Substitutions in a minibinder against a YmgB/AriR family protein

The binder covered a mostly helical surface of its target, a biofilm development regulator of the YmgB/AriR family from Erwiniaceae. On this surface, a patch of leucine, isoleucine and valine side chains lay among charged and polar ones. The 94-residue binder met it with its second and third helices.

Target sequence: MPQTRVGPALQNYLDSPDEQYATEAAIIGSIVRKLVATTGHVNNRAIILALVNELESKNNPIHQDVLRNCLQIVVGHTPDENN

Starting binder sequence: MDEDLREISPKDFLIVIRAAKALIDDGGDDDEIYRVVIAIMSRSFKRNKIKSEKVARKLLRVVLEIINDDDVDEDKIESIANFFKPVFKDLIKR

In silico complex, binder last:
Amino acid sequence: MPQTRVGPALQNYLDSPDEQYATEAAIIGSIVRKLVATTGHVNNRAIILALVNELESKNNPIHQDVLRNCLQIVVGHTPDENN
Amino acid sequence: MDEDLREISPKDFLIVIRAAKALIDDGGDDDEIYRVVIAIMSRSFKRNKIKSEKVARKLLRVVLEIINDDDVDEDKIESIANFFKPVFKDLIKR
Repeated sequence: MPQTRVGPALQNYLDSPDEQYATEAAIIGSIVRKLVATTGHVNNRAIILALVNELESKNNPIHQDVLRNCLQIVVGHTPDENN
Repeated sequence: MDEDLREISPKDFLIVIRAAKALIDDGGDDDEIYRVVIAIMSRSFKRNKIKSEKVARKLLRVVLEIINDDDVDEDKIESIANFFKPVFKDLIKR
């Protein structure tokens, strides 16, 4: 059976998202739904590569910052620190 | 020495390392890791006017060495990125 589970940090975030990062959660959720619908398979690699595709295609710095926050969330960091 | 690598944000480096680890764990390859390096680090490259494939390849090699080192766990990676800038500089001086 294909694995439809996301990584632990993303699982925790999607279970209890901060309102501050509602846009990031919506983007990640949209990517996850697309991956489930198109391939039936979702893992951190697939989500990361989808975010990288968006980063490669976007020129708007605000969009790029949001996508970077998405990557931080996916790879197991909370984006609430400016470090 | 490559002063360009001295200006790398610890935050961006941490994202790259963790993304590279996640890619490898899920069967990714070096070309995918390189895409992540370029995508995340392009902001540092533009801010510091770094436009060198050679620098990006050096950074990829450093990233690959870190994620393949059994002595480097996630807590150590975070410490390297946040608190051990001189160690990071030594890793990429070569």

Every structure and every change in binding described here was computed, and none was checked by experiment. Each candidate carried two binder substitutions and was compared with the working design, the best one found up to that point.

The first candidate, D26H with E32W, was predicted to bind far worse. Binder Asp26 had hydrogen-bonded to the backbone of target Asn44 and Arg45, while binder Glu32 had formed a salt bridge with Arg45. No reliable complex emerged, but removing both acids near that arginine was a plausible cause.

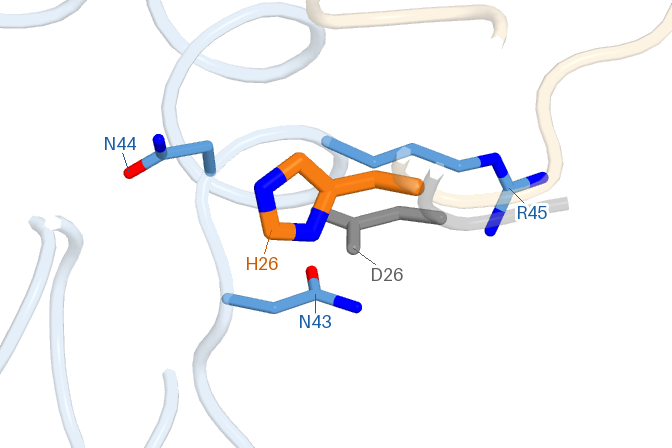
D26H overlaid on the earlier pose near target Asn43, Asn44 and Arg45, with the old side chain gray, the new one orange and target residues blue. Here and below, any dashes link polar atoms that lie close in one sampled model; the discussion ignores those that don't recur across predictions.

R35I with R43Q was predicted to destabilize the complex severely. Binder Arg35 had hydrogen-bonded to target Asn53 and paired with Glu56, which isoleucine cannot do. Binder Arg43 had paired with target Asp65, though close to the like charge of Arg68. The model could not place this candidate with confidence.

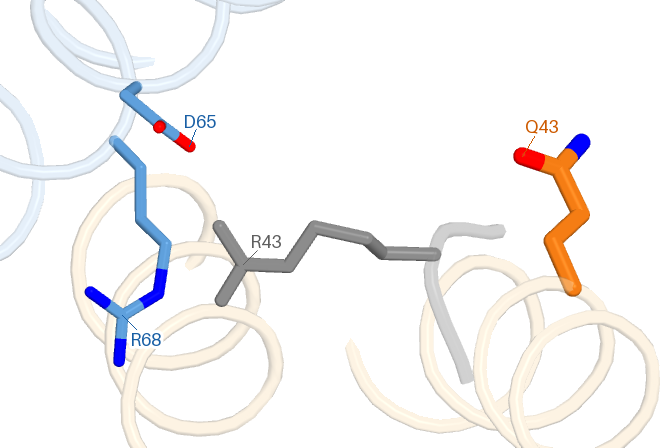
R43Q overlaid on the earlier pose near target Asp65 and Arg68.

L14A with E32K was much less likely to bind, by the model. Binder Leu14 had rested against target His77, and alanine offered less reach. Lysine at binder position 32 would have faced target Arg45 with a like charge, although the placement was too uncertain to confirm any repulsion.

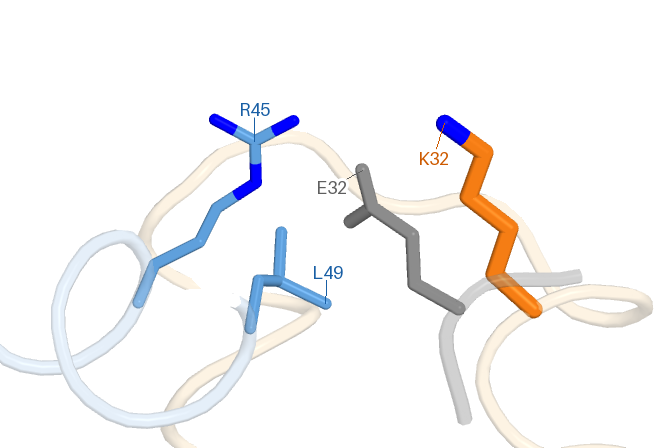
E32K overlaid on the earlier pose near target Arg45 and Leu49.

L23R with D26E was predicted to diminish binding sharply. Binder Leu23 had nestled against target Arg45, Ile48 and Leu49, a setting that probably suited a positive charge poorly. Glutamate also lengthened the acid that had reached the target's backbone. No dependable structure resulted.

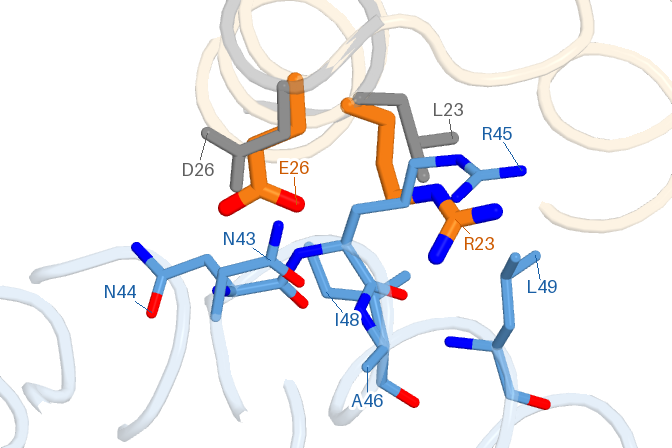
L23R and D26E overlaid on the earlier pose near target Asn44, Arg45, Ile48 and Leu49.

D25Q with R43S was predicted to bind better, and it became the working design. Binder Asp25 had made no lasting contact, whereas Gln25 hydrogen-bonded to the backbone of target Glu81. Binder Ser43 gave up the salt bridge to target Asp65, but touched Leu55 and hydrogen-bonded to Gln64 and Arg68. A small, neutral side chain may have fitted better beside that arginine. The binder also shifted, bringing its Lys11 to target Asn69 and Gln72 while some nonpolar contacts lapsed, so neither substitution could take sole credit.

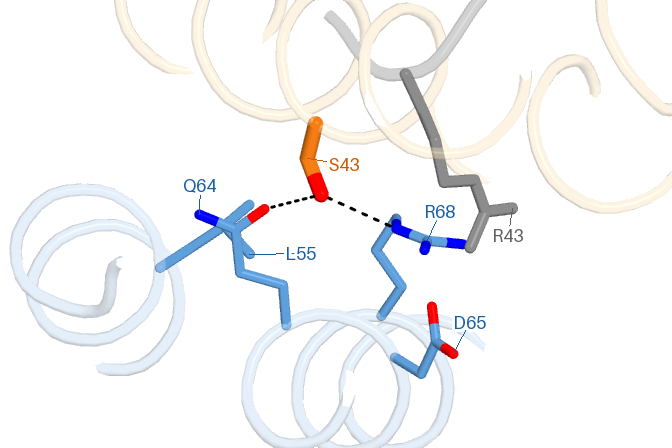
R43S with target Leu55, Gln64, Asp65 and Arg68.

R35I with R94T was predicted to be harmful. Binder Ile35 only grazed target Val52 and Glu56, and the arginine's bonds to Asn53 and Glu56 were gone. Binder position 94 had no lasting contact in either form, which made the loss of Arg35 the likelier explanation.

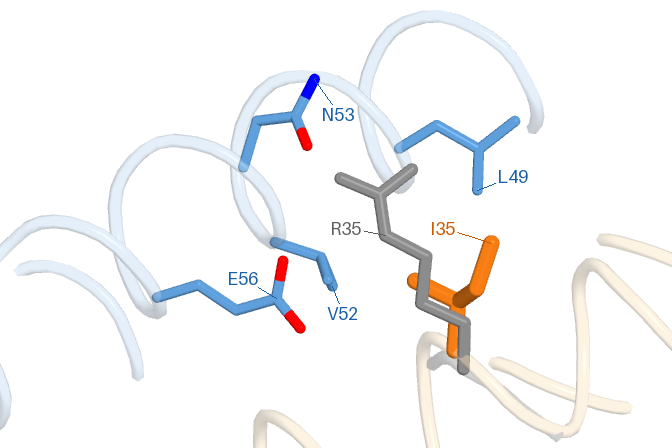
R35I with target Leu49, Val52, Asn53 and Glu56.

The model expected R18I with R47H to bind far worse. In the working design, binder Arg18 lay against target Val75, and binder Arg47 formed a salt bridge with target Asp65. The shorter, mostly neutral histidine was unlikely to keep that bridge, but no trustworthy placement was found.

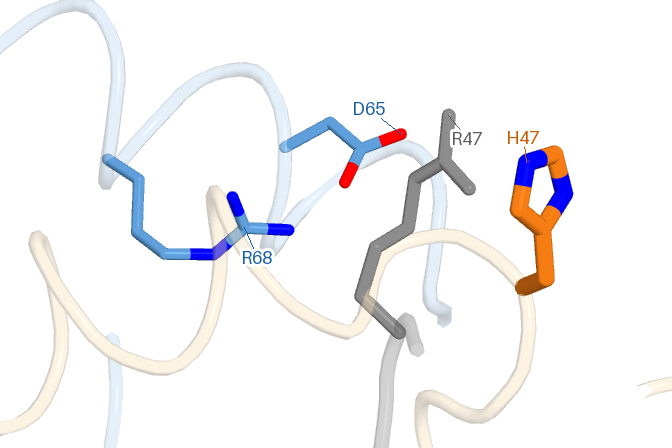
R47H overlaid on the earlier pose near target Asp65 and Arg68.

L23W with A39Y was predicted to be very harmful. Binder Leu23 had fitted against target Arg45 and Ile48, and binder Ala39 against target Glu56. Large rings at these close contacts may have held the helices apart, though the resulting complex was too uncertain to tell.

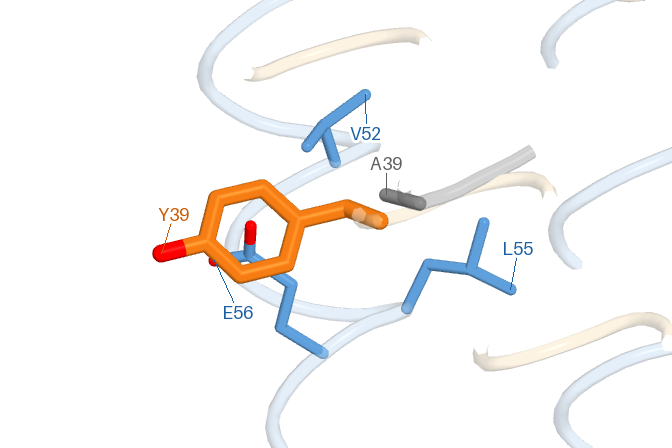
A39Y overlaid on the earlier pose near target Val52, Leu55 and Glu56.

For A19I with V36N, the prediction was a strongly destabilized complex. Binder Ala19 and Val36 had both touched target Ile48, and the valine also met Val52. Isoleucine added bulk and asparagine brought a polar amide to this greasy patch, either of which could explain why the binder found no convincing position.

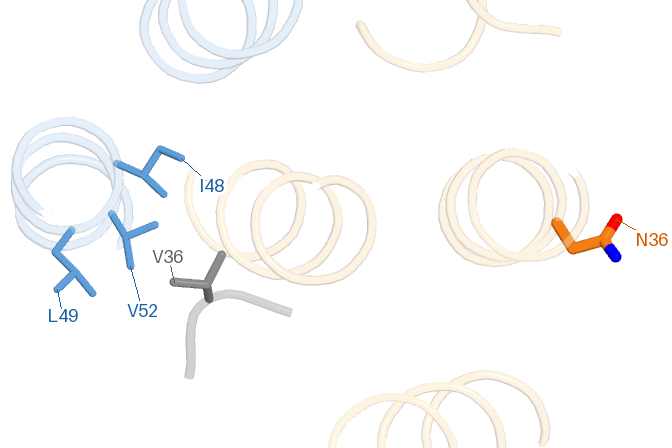
V36N overlaid on the earlier pose near target Ile48, Leu49 and Val52.

D12E with Q25N was predicted to be harmless, leaving binding about the same. Binder Glu12 lost the salt bridge that aspartate had made with target Arg68, and the shorter Asn25 no longer reached the backbone of target Glu81. Neither link seemed essential, but the working design was kept.

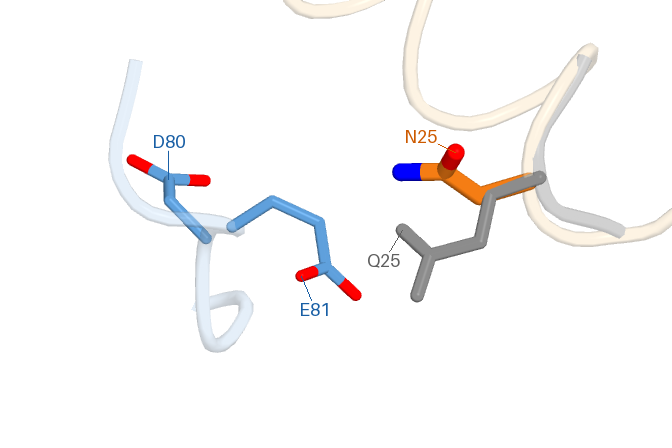
Q25N with target Asp80 and Glu81.

E32L with R47M was predicted to diminish binding greatly. Binder Leu32 still touched target Leu49 but could not pair with Arg45, and binder Met47 lost touch with target Asp65 and Arg68. Salt bridges thus vanished at both ends of the third helix's contact strip, which probably mattered, although their shares could not be separated.

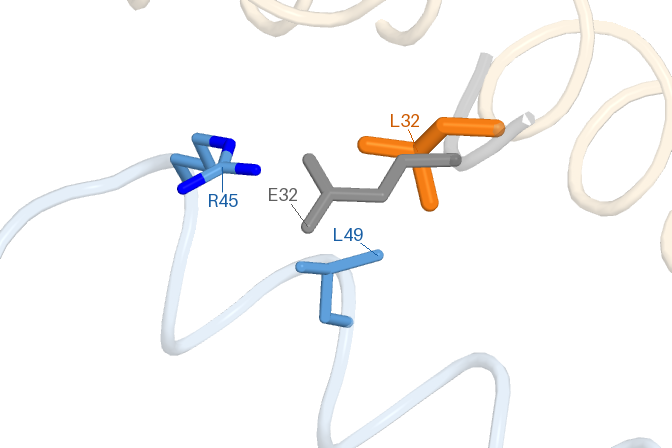
E32L with target Arg45 and Leu49.

By the model, L23F with I40L was far less likely to bind. Binder Leu23 had met target Arg45 and Ile48, and binder Ile40 had met target Leu71. Both replacements stayed hydrophobic, suggesting that shape mattered here, but there was no reliable structure to inspect.

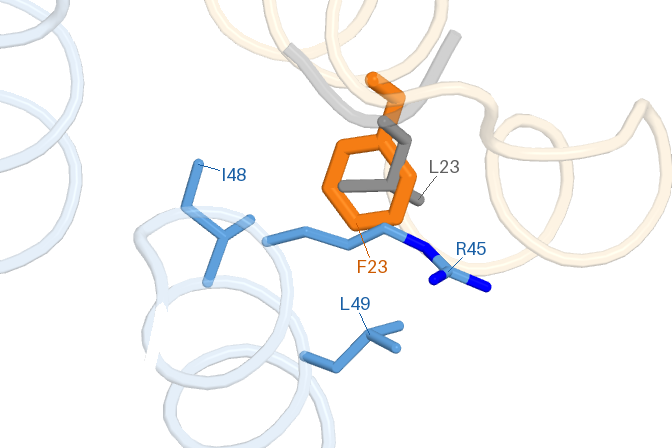
L23F overlaid on the earlier pose near target Arg45, Ile48 and Leu49.

A22L with G28K made little difference to predicted binding and was not adopted. The binder's alanine and glycine had only brushed the target, whereas Leu22 reached target Val75 and Thr78, and Lys28 reached target Leu49. Meanwhile binder Ala19 and Leu23 lost contact with target Ile48, so gains and losses may have cancelled.

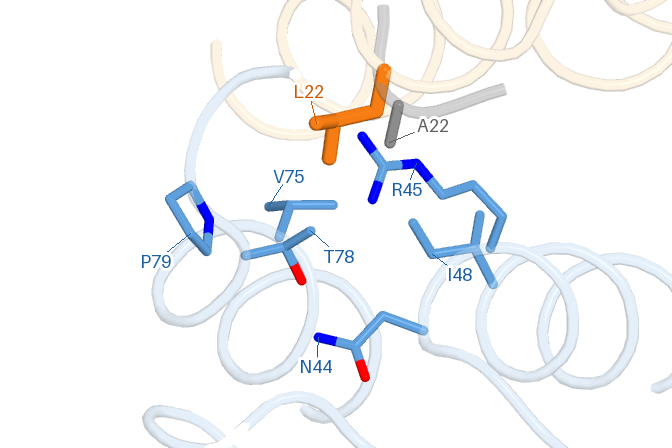
A22L with target Ile48, Val75 and Thr78.

D26G with F45M was also predicted to be roughly neutral, and the working design stood. Binder Gly26 gave up the hydrogen bonds to the backbone of target Asn44 and Arg45, while binder position 45 stayed clear of the interface. Those bonds therefore looked dispensable, and their loss alone was unlikely to explain the earlier results with histidine and glutamate.

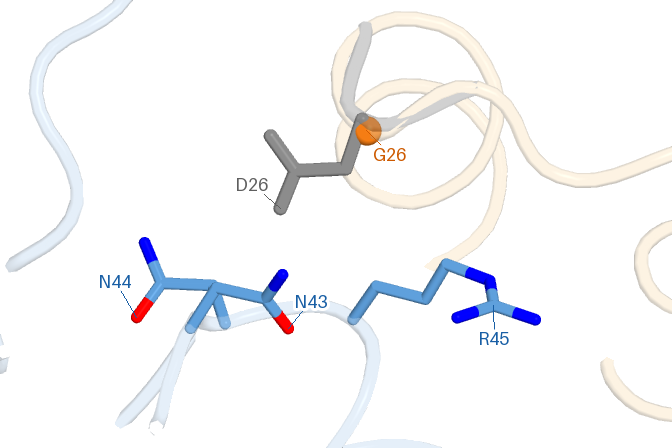
D26G with target Asn43, Asn44 and Arg45.

M1S with K46R was predicted to boost binding, and both substitutions were carried forward. Binder Lys46 had skimmed target Asn59 and Gln64, while Arg46 made no lasting contact, and neither did either residue at binder position 1. The contacts did not explain the gain.

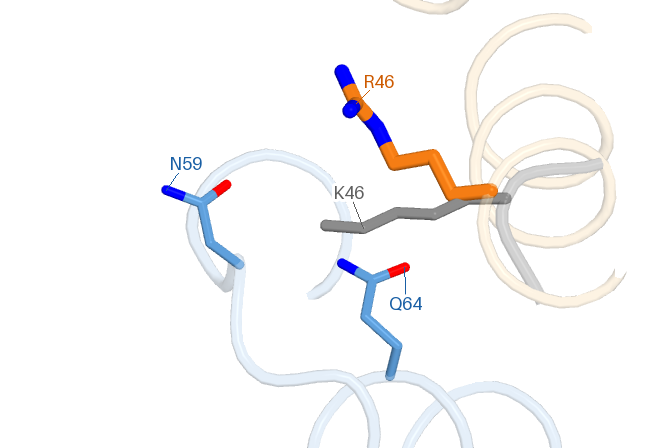
K46R with target Asn59 and Gln64.

L23F with V36I was predicted to bind much worse than the new working design. Both substitutions enlarged binder side chains that had rested on target Ile48. The model again could not settle on a placement, consistent with crowding around that residue.

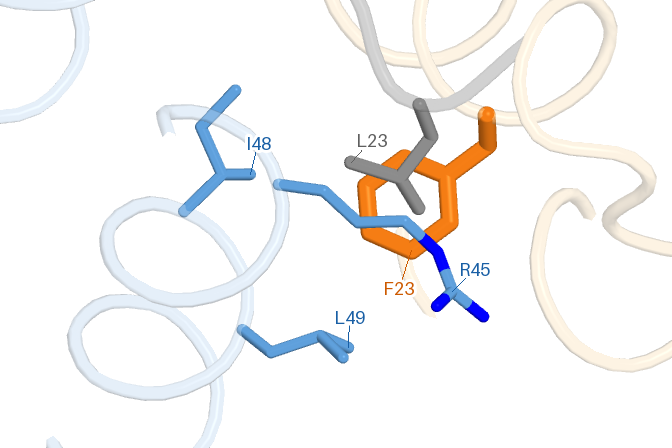
L23F overlaid on the earlier pose near target Arg45, Ile48 and Leu49.

A22V with I40L was less likely to bind, by the model. Binder Val22 gained contact with target Asn44, Ile48 and Thr78, but binder Leu40 only brushed target Leu55 and Leu71, where isoleucine had sat firmly on Leu71. The looser fit at position 40, also changed in an earlier unfavorable candidate, may have outweighed the new contacts.

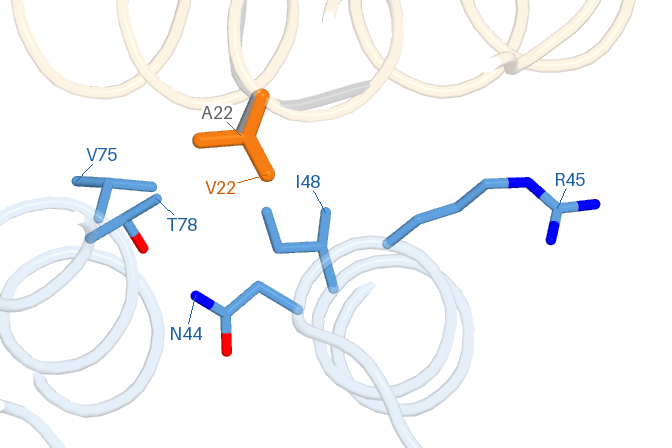
A22V with target Asn44, Ile48 and Thr78.

I15L with D70P was predicted to destabilize the complex. Binder Leu15 kept isoleucine's contacts with target Arg68 and Gln72 and added Leu71, while binder Pro70 lay in a loop off the interface. Binder Arg46 took over from Arg47 in pairing with target Asp65, and binder Ser43 lost its hydrogen bond to target Gln64. This rearrangement, or proline's effect on the loop, could have been responsible.

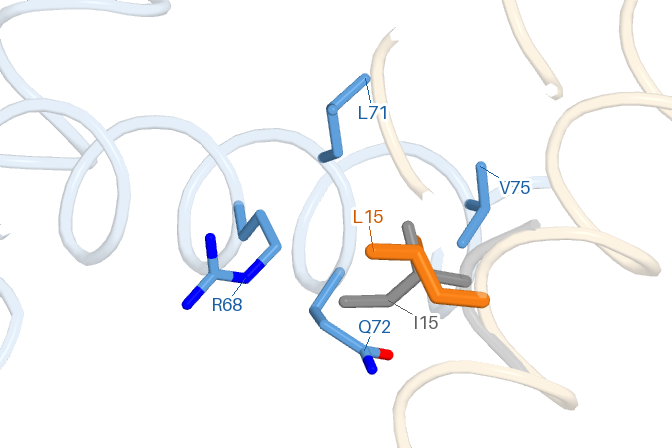
I15L with target Arg68, Leu71, Gln72 and Val75.

D12G with L23M was predicted to be strongly harmful. Binder Gly12 lost the salt bridge to target Arg68, while binder Met23 kept leucine's contacts and added target Leu49. Since Glu12 had lost the same bridge without apparent cost, the contacts explained little. Glycine may instead have weakened the binder's second helix, or methionine may have fitted less well.

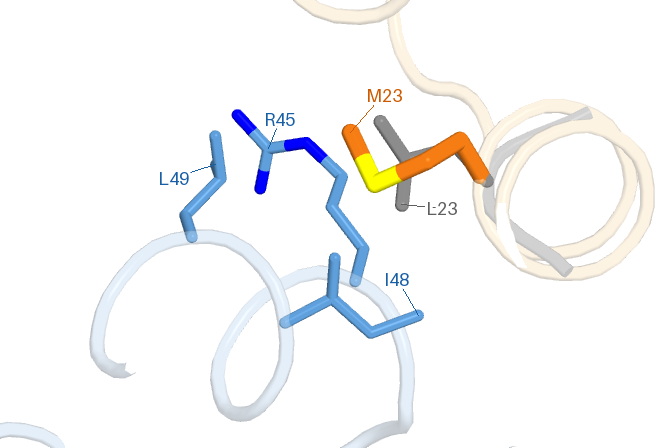
L23M with target Arg45, Ile48 and Leu49.

The best design overall carried M1S, D25Q, R43S and K46R. It was predicted to bind far better than the starting binder, with a confidently modelled interface.

Final binder sequence: SDEDLREISPKDFLIVIRAAKALIQDGGDDDEIYRVVIAIMSSSFRRNKIKSEKVARKLLRVVLEIINDDDVDEDKIESIANFFKPVFKDLIKR

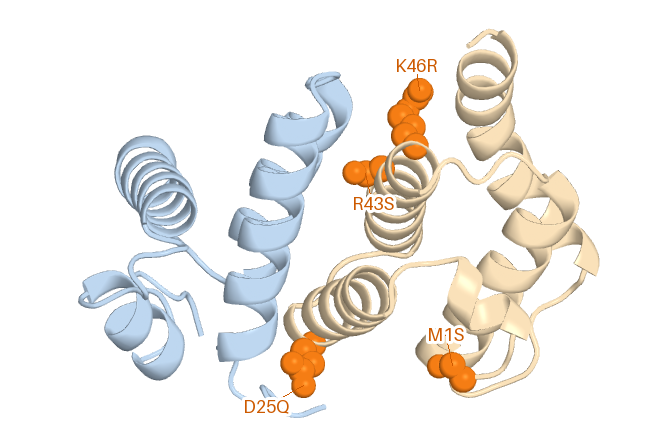
The whole final complex, with the target pale blue, the binder pale orange and side chains that differ from the start as orange spheres.

The predictions favored compact nonpolar side chains against the target's hydrophobic patch: binder Ala19, Leu23 and Val36 around target Ile48, and binder Ile40 on target Leu71. Binder Ile15 and Ala39 fitted along its margins. Around this core they favored complementary charges, with binder Glu32 facing target Arg45, binder Arg35 facing target Asn53 and Glu56, and binder Arg47 facing target Asp65. A small polar residue at binder position 43 appeared to suit target Gln64 and Arg68, while the polar links from binder positions 12, 25 and 26 seemed optional.

The changes to avoid, by the model, were aromatic bulk or polar groups in the core and the loss of the salt bridges from the third helix. Every candidate that replaced binder Leu23 was predicted to bind far worse, and extra contacts alone did not ensure a predicted gain. Because substitutions always came in pairs, these preferences remained inferences about individual positions.